# Side chains at the interface of a nanobody and a RelE/ParE family toxin

The target is a RelE/ParE family toxin from an Aeromonas type II toxin-antitoxin system, or possibly one domain of it. The site combines a strand near its N-terminus with a neighbouring helical face.

Target sequence: MTLPVRVTATALTCLQDIEAFNAVHCGPEQAAVLVETLLTEAVAAISTNALLYRQCPATADYGLDVHERIDQKGYRVLYSVQPDAAYILLVLHQRQSIEDALYRHLILRQ

Starting nanobody (VHH): QVQLVESGGGMVQPGGSLRLSCAASGFTFEVISWSWVRRAPGKGPEWVSDIAGRTGYKWYADSVKGRFTISRDNAKNTLYLQMNSLKPEDTALYYCARIDADGFEYSLHWGQGTQVTVSS

Here is the predicted structure of the unmutated complex.
Amino acid sequence: MTLPVRVTATALTCLQDIEAFNAVHCGPEQAAVLVETLLTEAVAAISTNALLYRQCPATADYGLDVHERIDQKGYRVLYSVQPDAAYILLVLHQRQSIEDALYRHLILRQ
Amino acid sequence: QVQLVESGGGMVQPGGSLRLSCAASGFTFEVISWSWVRRAPGKGPEWVSDIAGRTGYKWYADSVKGRFTISRDNAKNTLYLQMNSLKPEDTALYYCARIDADGFEYSLHWGQGTQVTVSS
Repeated sequence: MTLPVRVTATALTCLQDIEAFNAVHCGPEQAAVLVETLLTEAVAAISTNALLYRQCPATADYGLDVHERIDQKGYRVLYSVQPDAAYILLVLHQRQSIEDALYRHLILRQ
Repeated sequence: QVQLVESGGGMVQPGGSLRLSCAASGFTFEVISWSWVRRAPGKGPEWVSDIAGRTGYKWYADSVKGRFTISRDNAKNTLYLQMNSLKPEDTALYYCARIDADGFEYSLHWGQGTQVTVSS
């Protein structure tokens, strides 16, 4: 049995932003494939091995128990593991400010 | 609940061919991806090929490109892997894996695996 994965509304917005950015550079078809692959790989990895990925250092500074997965292309998937499911909270590129994103989405309490 | 059952494995000589099938049953709202994953003796899982649910985009690992072909038959709810020009290093337990979505909830499902053995 694997742990189900839920994608929050905030994480969906992140994915839409990634797709829109990439569509400008490589076209809408390739951008859709990129985002679909990113999500598929994250779901597979998190649902299988949710506790193997390290705690995000930025969230540890704020006392938050949030885990991260970084893929080969530099995308970070931030997630929280709960008894019922793993929740994908944010999806960012490695160069984006995790602290600013966390302040905006986690600390302001959605 | 989605159930996945693989078939078509067996023993074959190098250069031979096999076609694997994975029949899905149970209720789903949306298929996100449907994959073949293999585990060779003493190794971890290796994603071999994938077909995306929405776009239909097909992906192959470099080790199998040009030799393996993934396909699906929506009417039969079945995924296929045509394996040609088989090599001893293709020997593995081949699993069918599928990610389904029910709204925002994604679930990964696995079959039991079918053994492929390539030996002279």

Numbering runs sequentially along each chain and follows no antibody scheme. Every structure and outcome here is computed, with nothing measured experimentally.

At the start, binder CDR3 residues Phe104 and Tyr106 pair their backbones with target Val7 and Val5, while binder Glu105 forms a salt bridge with target Arg6. CDR1 and CDR2 face the helix carrying target Glu36 and Thr40. All mutations are in the binder, each made on the current lead, meaning the best design so far.

## Step 1: p.Ile99Trp

The mutation p.Ile99Trp is predicted to weaken binding. Binder Ile99 rests against target Thr40 and Val43, whereas the variant cannot be placed reliably. An indole may be too bulky here, but there are no dependable new contacts to check that against.

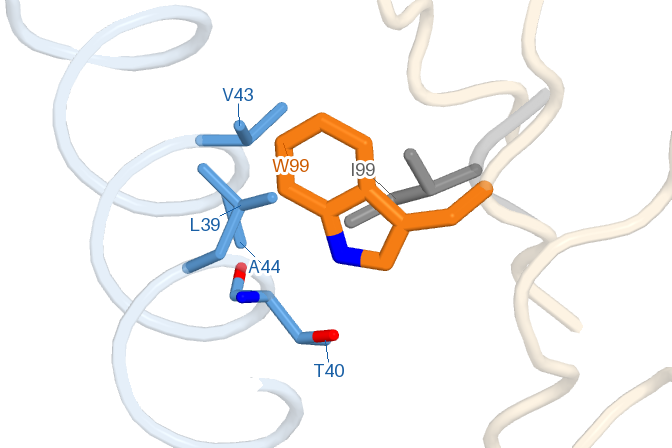
The p.Ile99Trp variant overlaid on the earlier pose, with the old side chain gray, the new one orange, and target Leu39, Thr40, Val43 and Ala44 blue. Dashes in these pictures mark polar contacts in a single prediction; the discussion ignores those that don't recur across predictions.

## Step 2: p.Ile32Leu

With p.Ile32Leu, the nanobody is far more likely to bind, by the model, and this becomes the current lead. In CDR1, Ile32 only grazes target Glu36 and Thr40, but Leu32 reaches target Leu39. Moving the branch one carbon outward probably improves the hydrophobic fit. Among other adjustments, binder Thr55 gains target Val33, and binder Ile99 trades target Thr40 for Ala44.

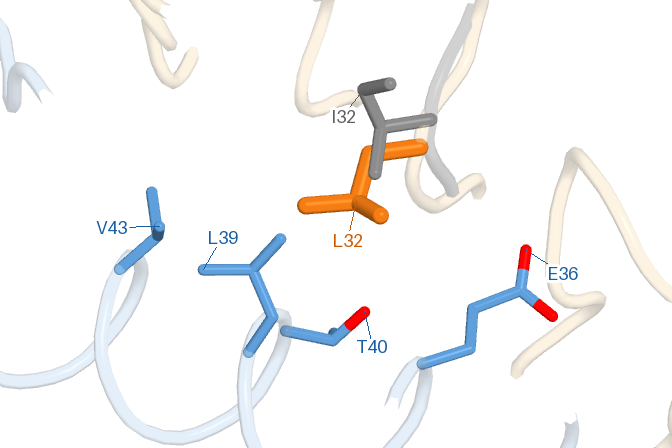
The p.Ile32Leu mutation beside target Glu36, Leu39, Thr40 and Val43.

## Step 3: p.Leu32His + p.Ser33His

Together, p.Leu32His + p.Ser33His are predicted to weaken binding sharply. Binder His32 hydrogen-bonds to target Thr40 but gives up target Leu39, while binder His33 touches Thr40 as the serine does. A polar bond may be poor compensation for hydrophobic packing, although either histidine could be responsible.

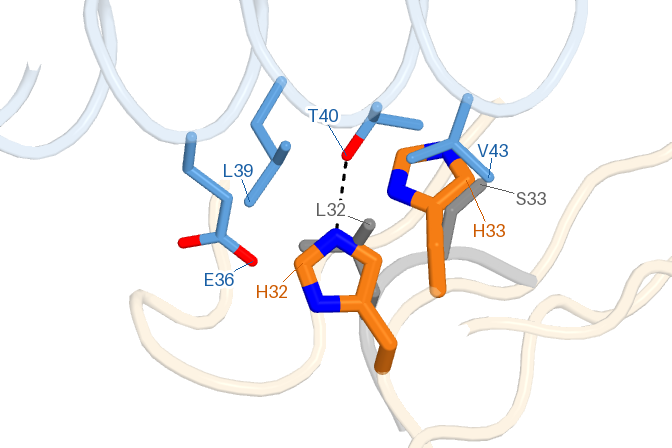
The p.Leu32His + p.Ser33His pair with target Glu36, Leu39, Thr40 and Val43.

## Step 4: p.Ile99Met

By the model, p.Ile99Met leaves the design much less likely to bind. In the current lead, Ile99 lies against target Val43 and Ala44; the variant has no trustworthy placement. Methionine is also hydrophobic, so isoleucine's compact, rigid shape may be what counts.

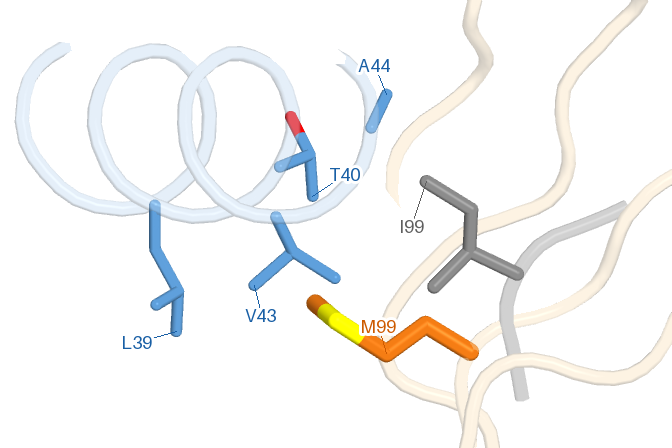
The p.Ile99Met mutation near target Leu39, Thr40, Val43 and Ala44.

## Step 5: p.Tyr106Phe

Removing a hydroxyl through p.Tyr106Phe is predicted to weaken binding. Either ring packs against target Val7, Leu39 and Val43, and the backbone bond to target Val5 survives. The contacts do not explain the difference.

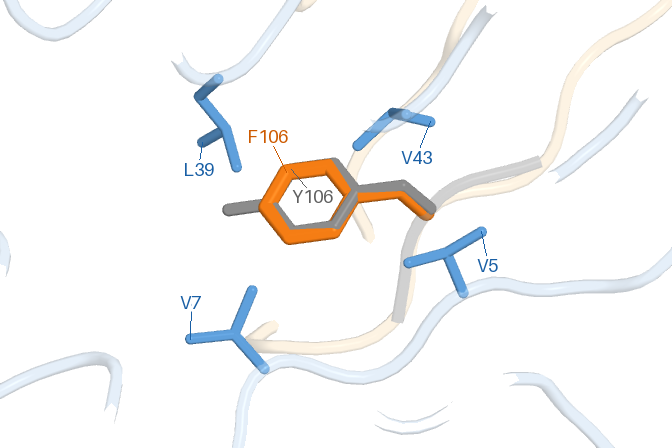
The p.Tyr106Phe mutation among target Val5, Val7, Leu39 and Val43.

## Step 6: p.Ala52Tyr + p.Ser107Thr

The pair p.Ala52Tyr + p.Ser107Thr is predicted to strengthen binding, and both join Leu32 in the current lead. Binder Ala52 meets only target Glu36, whereas Tyr52 also covers target Thr37 and Thr40. Binder residue 107 hardly reaches target Pro4 in either form. Broader coverage of the helix is the likelier explanation, but neither mutation is tested alone.

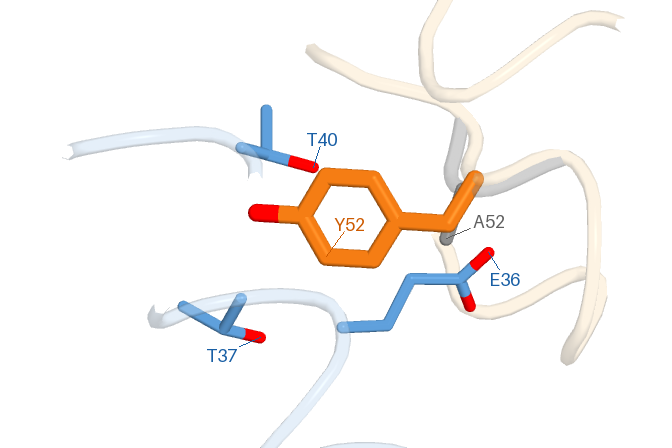
The p.Ala52Tyr mutation with target Glu36, Thr37 and Thr40.

## Step 7: p.Arg54Asn + p.Leu108Asn

A design carrying p.Arg54Asn + p.Leu108Asn is far less likely to bind, by the model. In the current lead, Arg54 forms a salt bridge with target Glu19, touches target Ala32 and makes a backbone hydrogen bond to target Glu36. Binder Leu108 has a backbone bond to target Thr2. Losing the charge pair is a plausible cost, but the variant's pose is uncertain and the two effects cannot be separated.

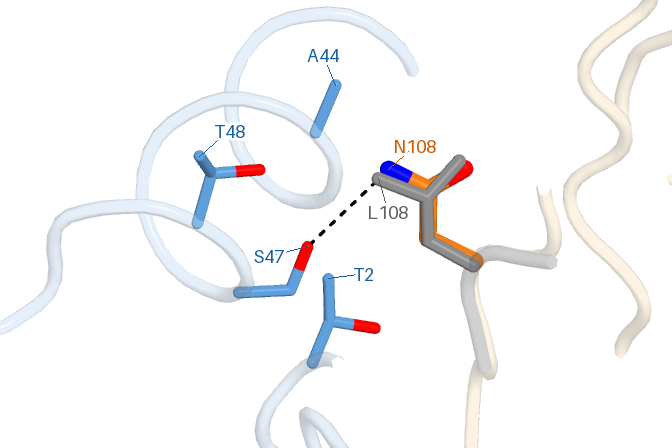
The p.Leu108Asn mutation with target Thr2, Ala44, Ser47 and Thr48.

## Step 8: p.Thr55Arg

On its own, p.Thr55Arg is predicted to weaken binding greatly. Binder Thr55 nestles against target Ala32, Val33 and Glu36, hydrogen-bonding to that glutamate through both backbone and side chain. Arg55 holds no stable contact, and neighbouring binder Gly53 loses its bond to target Glu36. A short hydroxyl side chain seems to suit this carboxylate better than a long, positive one.

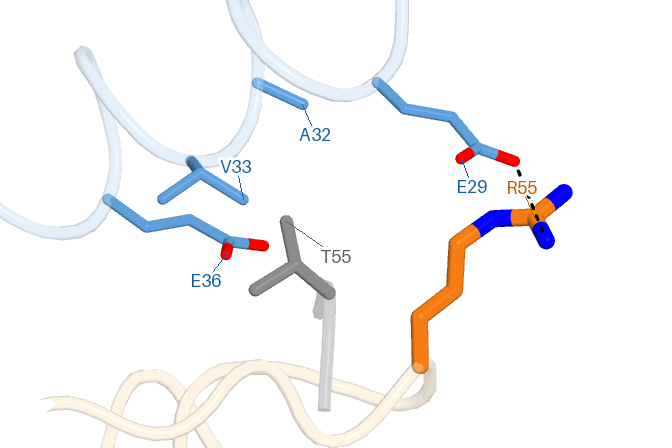
The p.Thr55Arg mutation beside target Glu29, Ala32, Val33 and Glu36.

## Step 9: p.Phe104Glu + p.Leu108Lys

Predicted binding is much weaker with p.Phe104Glu + p.Leu108Lys. Both positions keep their backbone bonds, but binder Glu104 lacks the ring's packing against target Val7 and Leu12. A carboxylate is probably a poor partner for that nonpolar patch, though the lysine may contribute too.

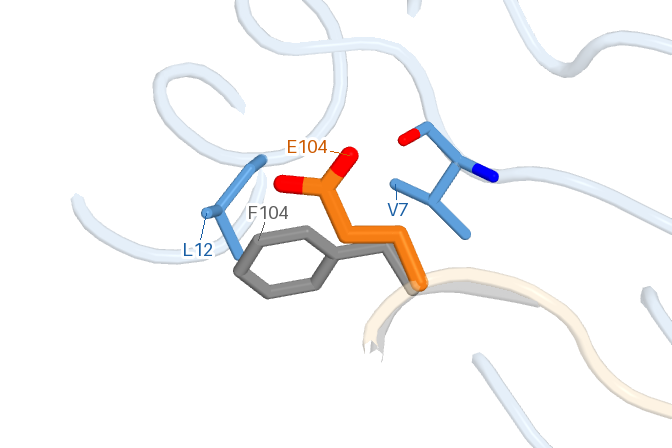
The p.Phe104Glu mutation next to target Val7 and Leu12.

## Step 10: p.Gly53Tyr + p.Thr55Glu

Combining p.Gly53Tyr + p.Thr55Glu makes binding far less likely, by the model. Both original residues hydrogen-bond to target Glu36, and neither replacement settles against the target. Between them, binder Arg54 loses its bonds to target Glu19 and Glu36. Added bulk, charge repulsion or both may displace CDR2.

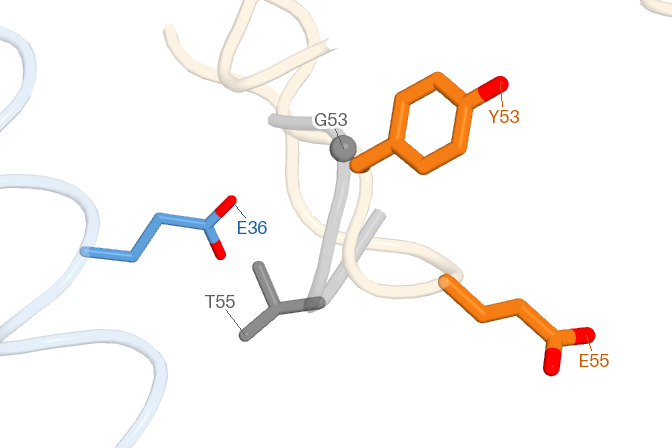
The p.Gly53Tyr + p.Thr55Glu pair near target Glu36, with the old binder overlaid on the new pose.

## Step 11: p.Leu32Tyr + p.Gly53Arg

The mutations p.Leu32Tyr + p.Gly53Arg are predicted to weaken binding. Binder Tyr32 keeps target Leu39 but loses target Thr40, which Leu32 also touches in the current lead. Binder Arg53 only brushes target Glu36, without glycine's backbone bond. Either position may have little room for a larger residue.

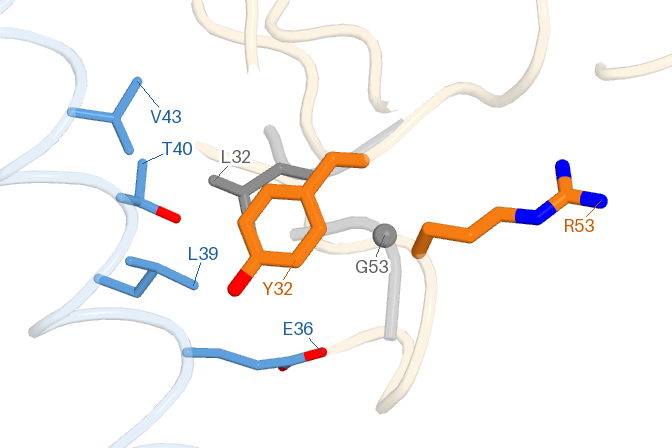
The p.Leu32Tyr + p.Gly53Arg pair with target Glu36, Leu39, Thr40 and Val43.

## Step 12: p.Thr55Trp + p.Ile99Tyr

With p.Thr55Trp + p.Ile99Tyr, the model finds the nanobody much less likely to bind. Large aromatics replace the threonine at target Glu36 and the isoleucine at target Val43 and Ala44. No reliable pose emerges, so crowding is only a guess, although it agrees with the earlier single mutations at these positions.

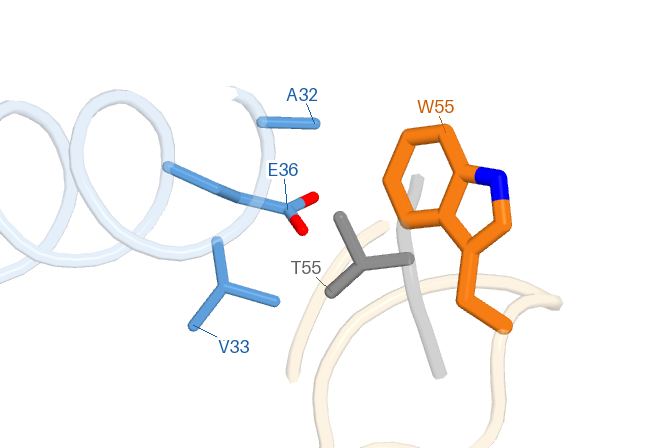
The p.Thr55Trp mutation overlaid on the earlier pose, with target Ala32, Val33 and Glu36.

## Step 13: p.Thr55His + p.Phe104Val

Introducing p.Thr55His + p.Phe104Val is predicted to weaken binding substantially. Binder His55 still hydrogen-bonds to target Glu36, but lacks threonine's backbone bond and packing there. Binder Val104 holds target Val7 yet falls short of target Leu12. Either partial loss could matter.

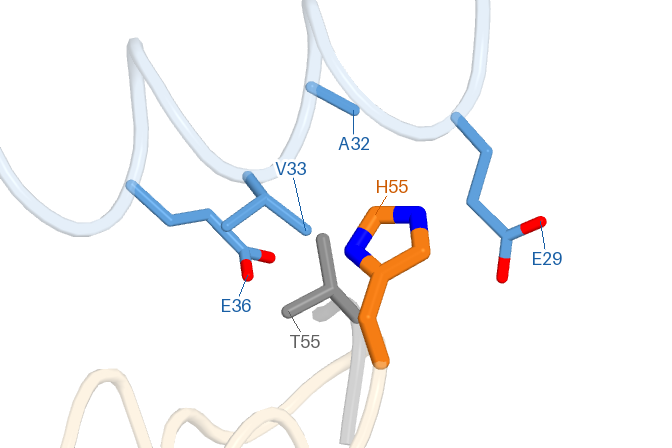
The p.Thr55His mutation near target Glu29, Ala32, Val33 and Glu36.

## Step 14: p.Tyr52Leu

The p.Tyr52Leu variant is about as likely to bind as the current lead, by the model, so Tyr52 stays. Leucine covers the same target residues, Glu36, Thr37 and Thr40. This suggests that the position needs neither an aromatic ring nor a hydroxyl to span the surface.

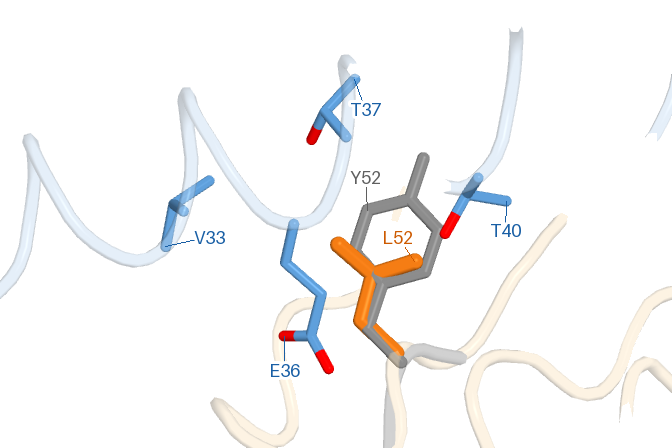
The p.Tyr52Leu mutation with target Val33, Glu36, Thr37 and Thr40.

## Step 15: p.Ile99Leu + p.Phe104Ile

A large drop in predicted binding follows p.Ile99Leu + p.Phe104Ile. Binder Leu99 keeps target Val43 but exchanges target Ala44 for Thr40. Binder Ile104 retains the backbone bond while losing the packing against target Val7 and Leu12. Both replacements are hydrophobic, so shape appears to matter at one or both positions.

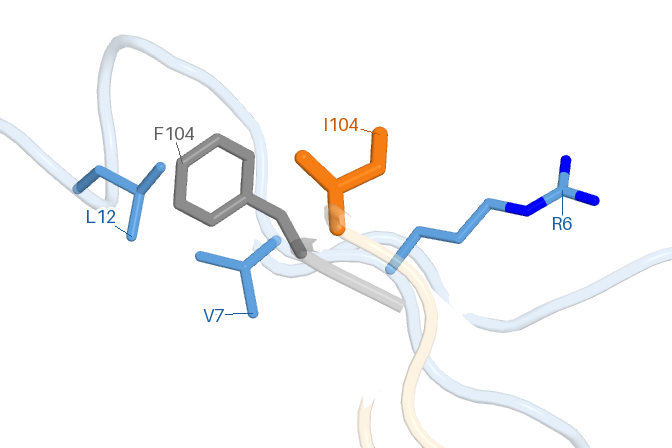
The p.Phe104Ile mutation beside target Arg6, Val7 and Leu12.

## Step 16: p.Tyr57Leu + p.Thr107His

By the model, p.Tyr57Leu + p.Thr107His makes the design less likely to bind. Binder Leu57 scarcely reaches target Val33, where the tyrosine rests, while binder His107 gains packing against target Pro4. The new contact may not offset the loss along the helix, where binder Ser33 also leaves target Thr40.

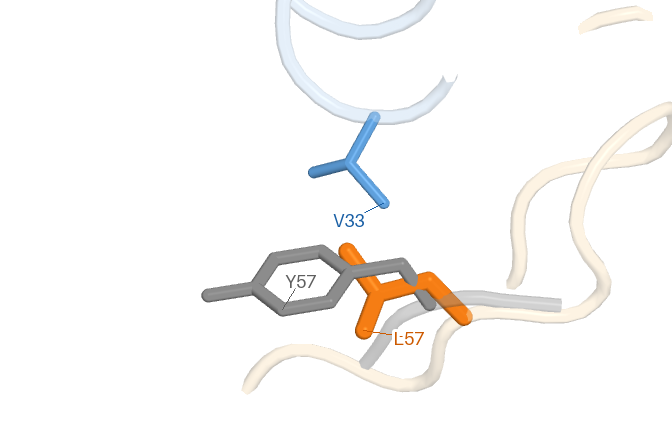
The p.Tyr57Leu mutation next to target Val33.

## Step 17: p.Thr55Leu

The single mutation p.Thr55Leu is predicted to weaken binding severely. Leucine loses threonine's hydrogen bonds to target Glu36 and merely skims target Glu29, Ala32 and Val33. Binder Arg54 also lets go of target Glu19, Ala32 and Glu36, suggesting that Thr55 helps seat this part of CDR2.

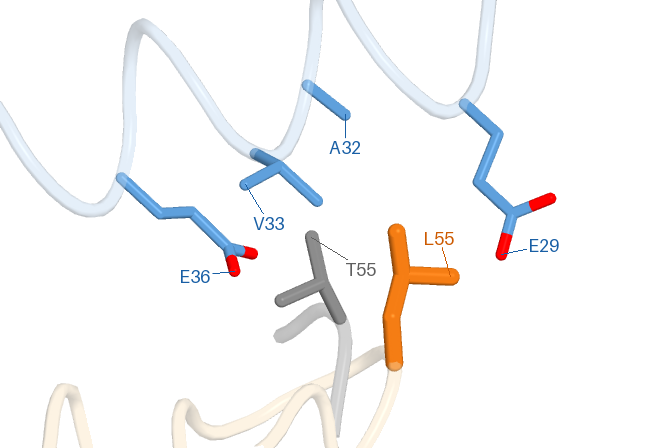
The p.Thr55Leu mutation with target Glu29, Ala32, Val33 and Glu36.

## The overall lead and what the predictions favor

The best design carries p.Ile32Leu + p.Ala52Tyr + p.Ser107Thr. By the model, it is far more likely to bind than the start, and its interface is predicted with moderate confidence.

Final sequence: QVQLVESGGGMVQPGGSLRLSCAASGFTFEVLSWSWVRRAPGKGPEWVSDIYGRTGYKWYADSVKGRFTISRDNAKNTLYLQMNSLKPEDTALYYCARIDADGFEYTLHWGQGTQVTVSS

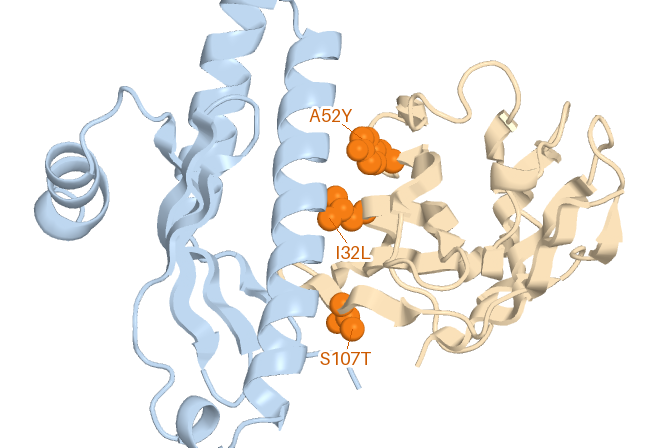
The whole final complex, with the target pale blue, the binder pale orange and the side chains that differ from the start as orange spheres.

Along the target strand, the predictions favor CDR3 backbone pairing supported by aromatics: binder Phe104 against target Val7 and Leu12, and tyrosine over phenylalanine at binder position 106. Every variant replacing Phe104 fares much worse, though each carries a second mutation. The salt bridge from binder Glu105 to target Arg6 persists, but its importance is untested.

On the helix, they favor specific aliphatic shapes, with binder Leu32 at target Leu39 and binder Ile99 at target Val43 and Ala44. Binder position 52 accepts tyrosine or leucine, and binder Tyr57 covers target Val33. Around target Glu36, the preferred binder segment is Gly53, Arg54 and Thr55, which supplies backbone hydrogen bonds, a small hydroxyl side chain and a positive charge for target Glu19.

The predictions argue against larger residues at binder positions 53 and 55, against giving up the ring at 104, and against treating hydrophobic side chains as interchangeable at 32 or 99.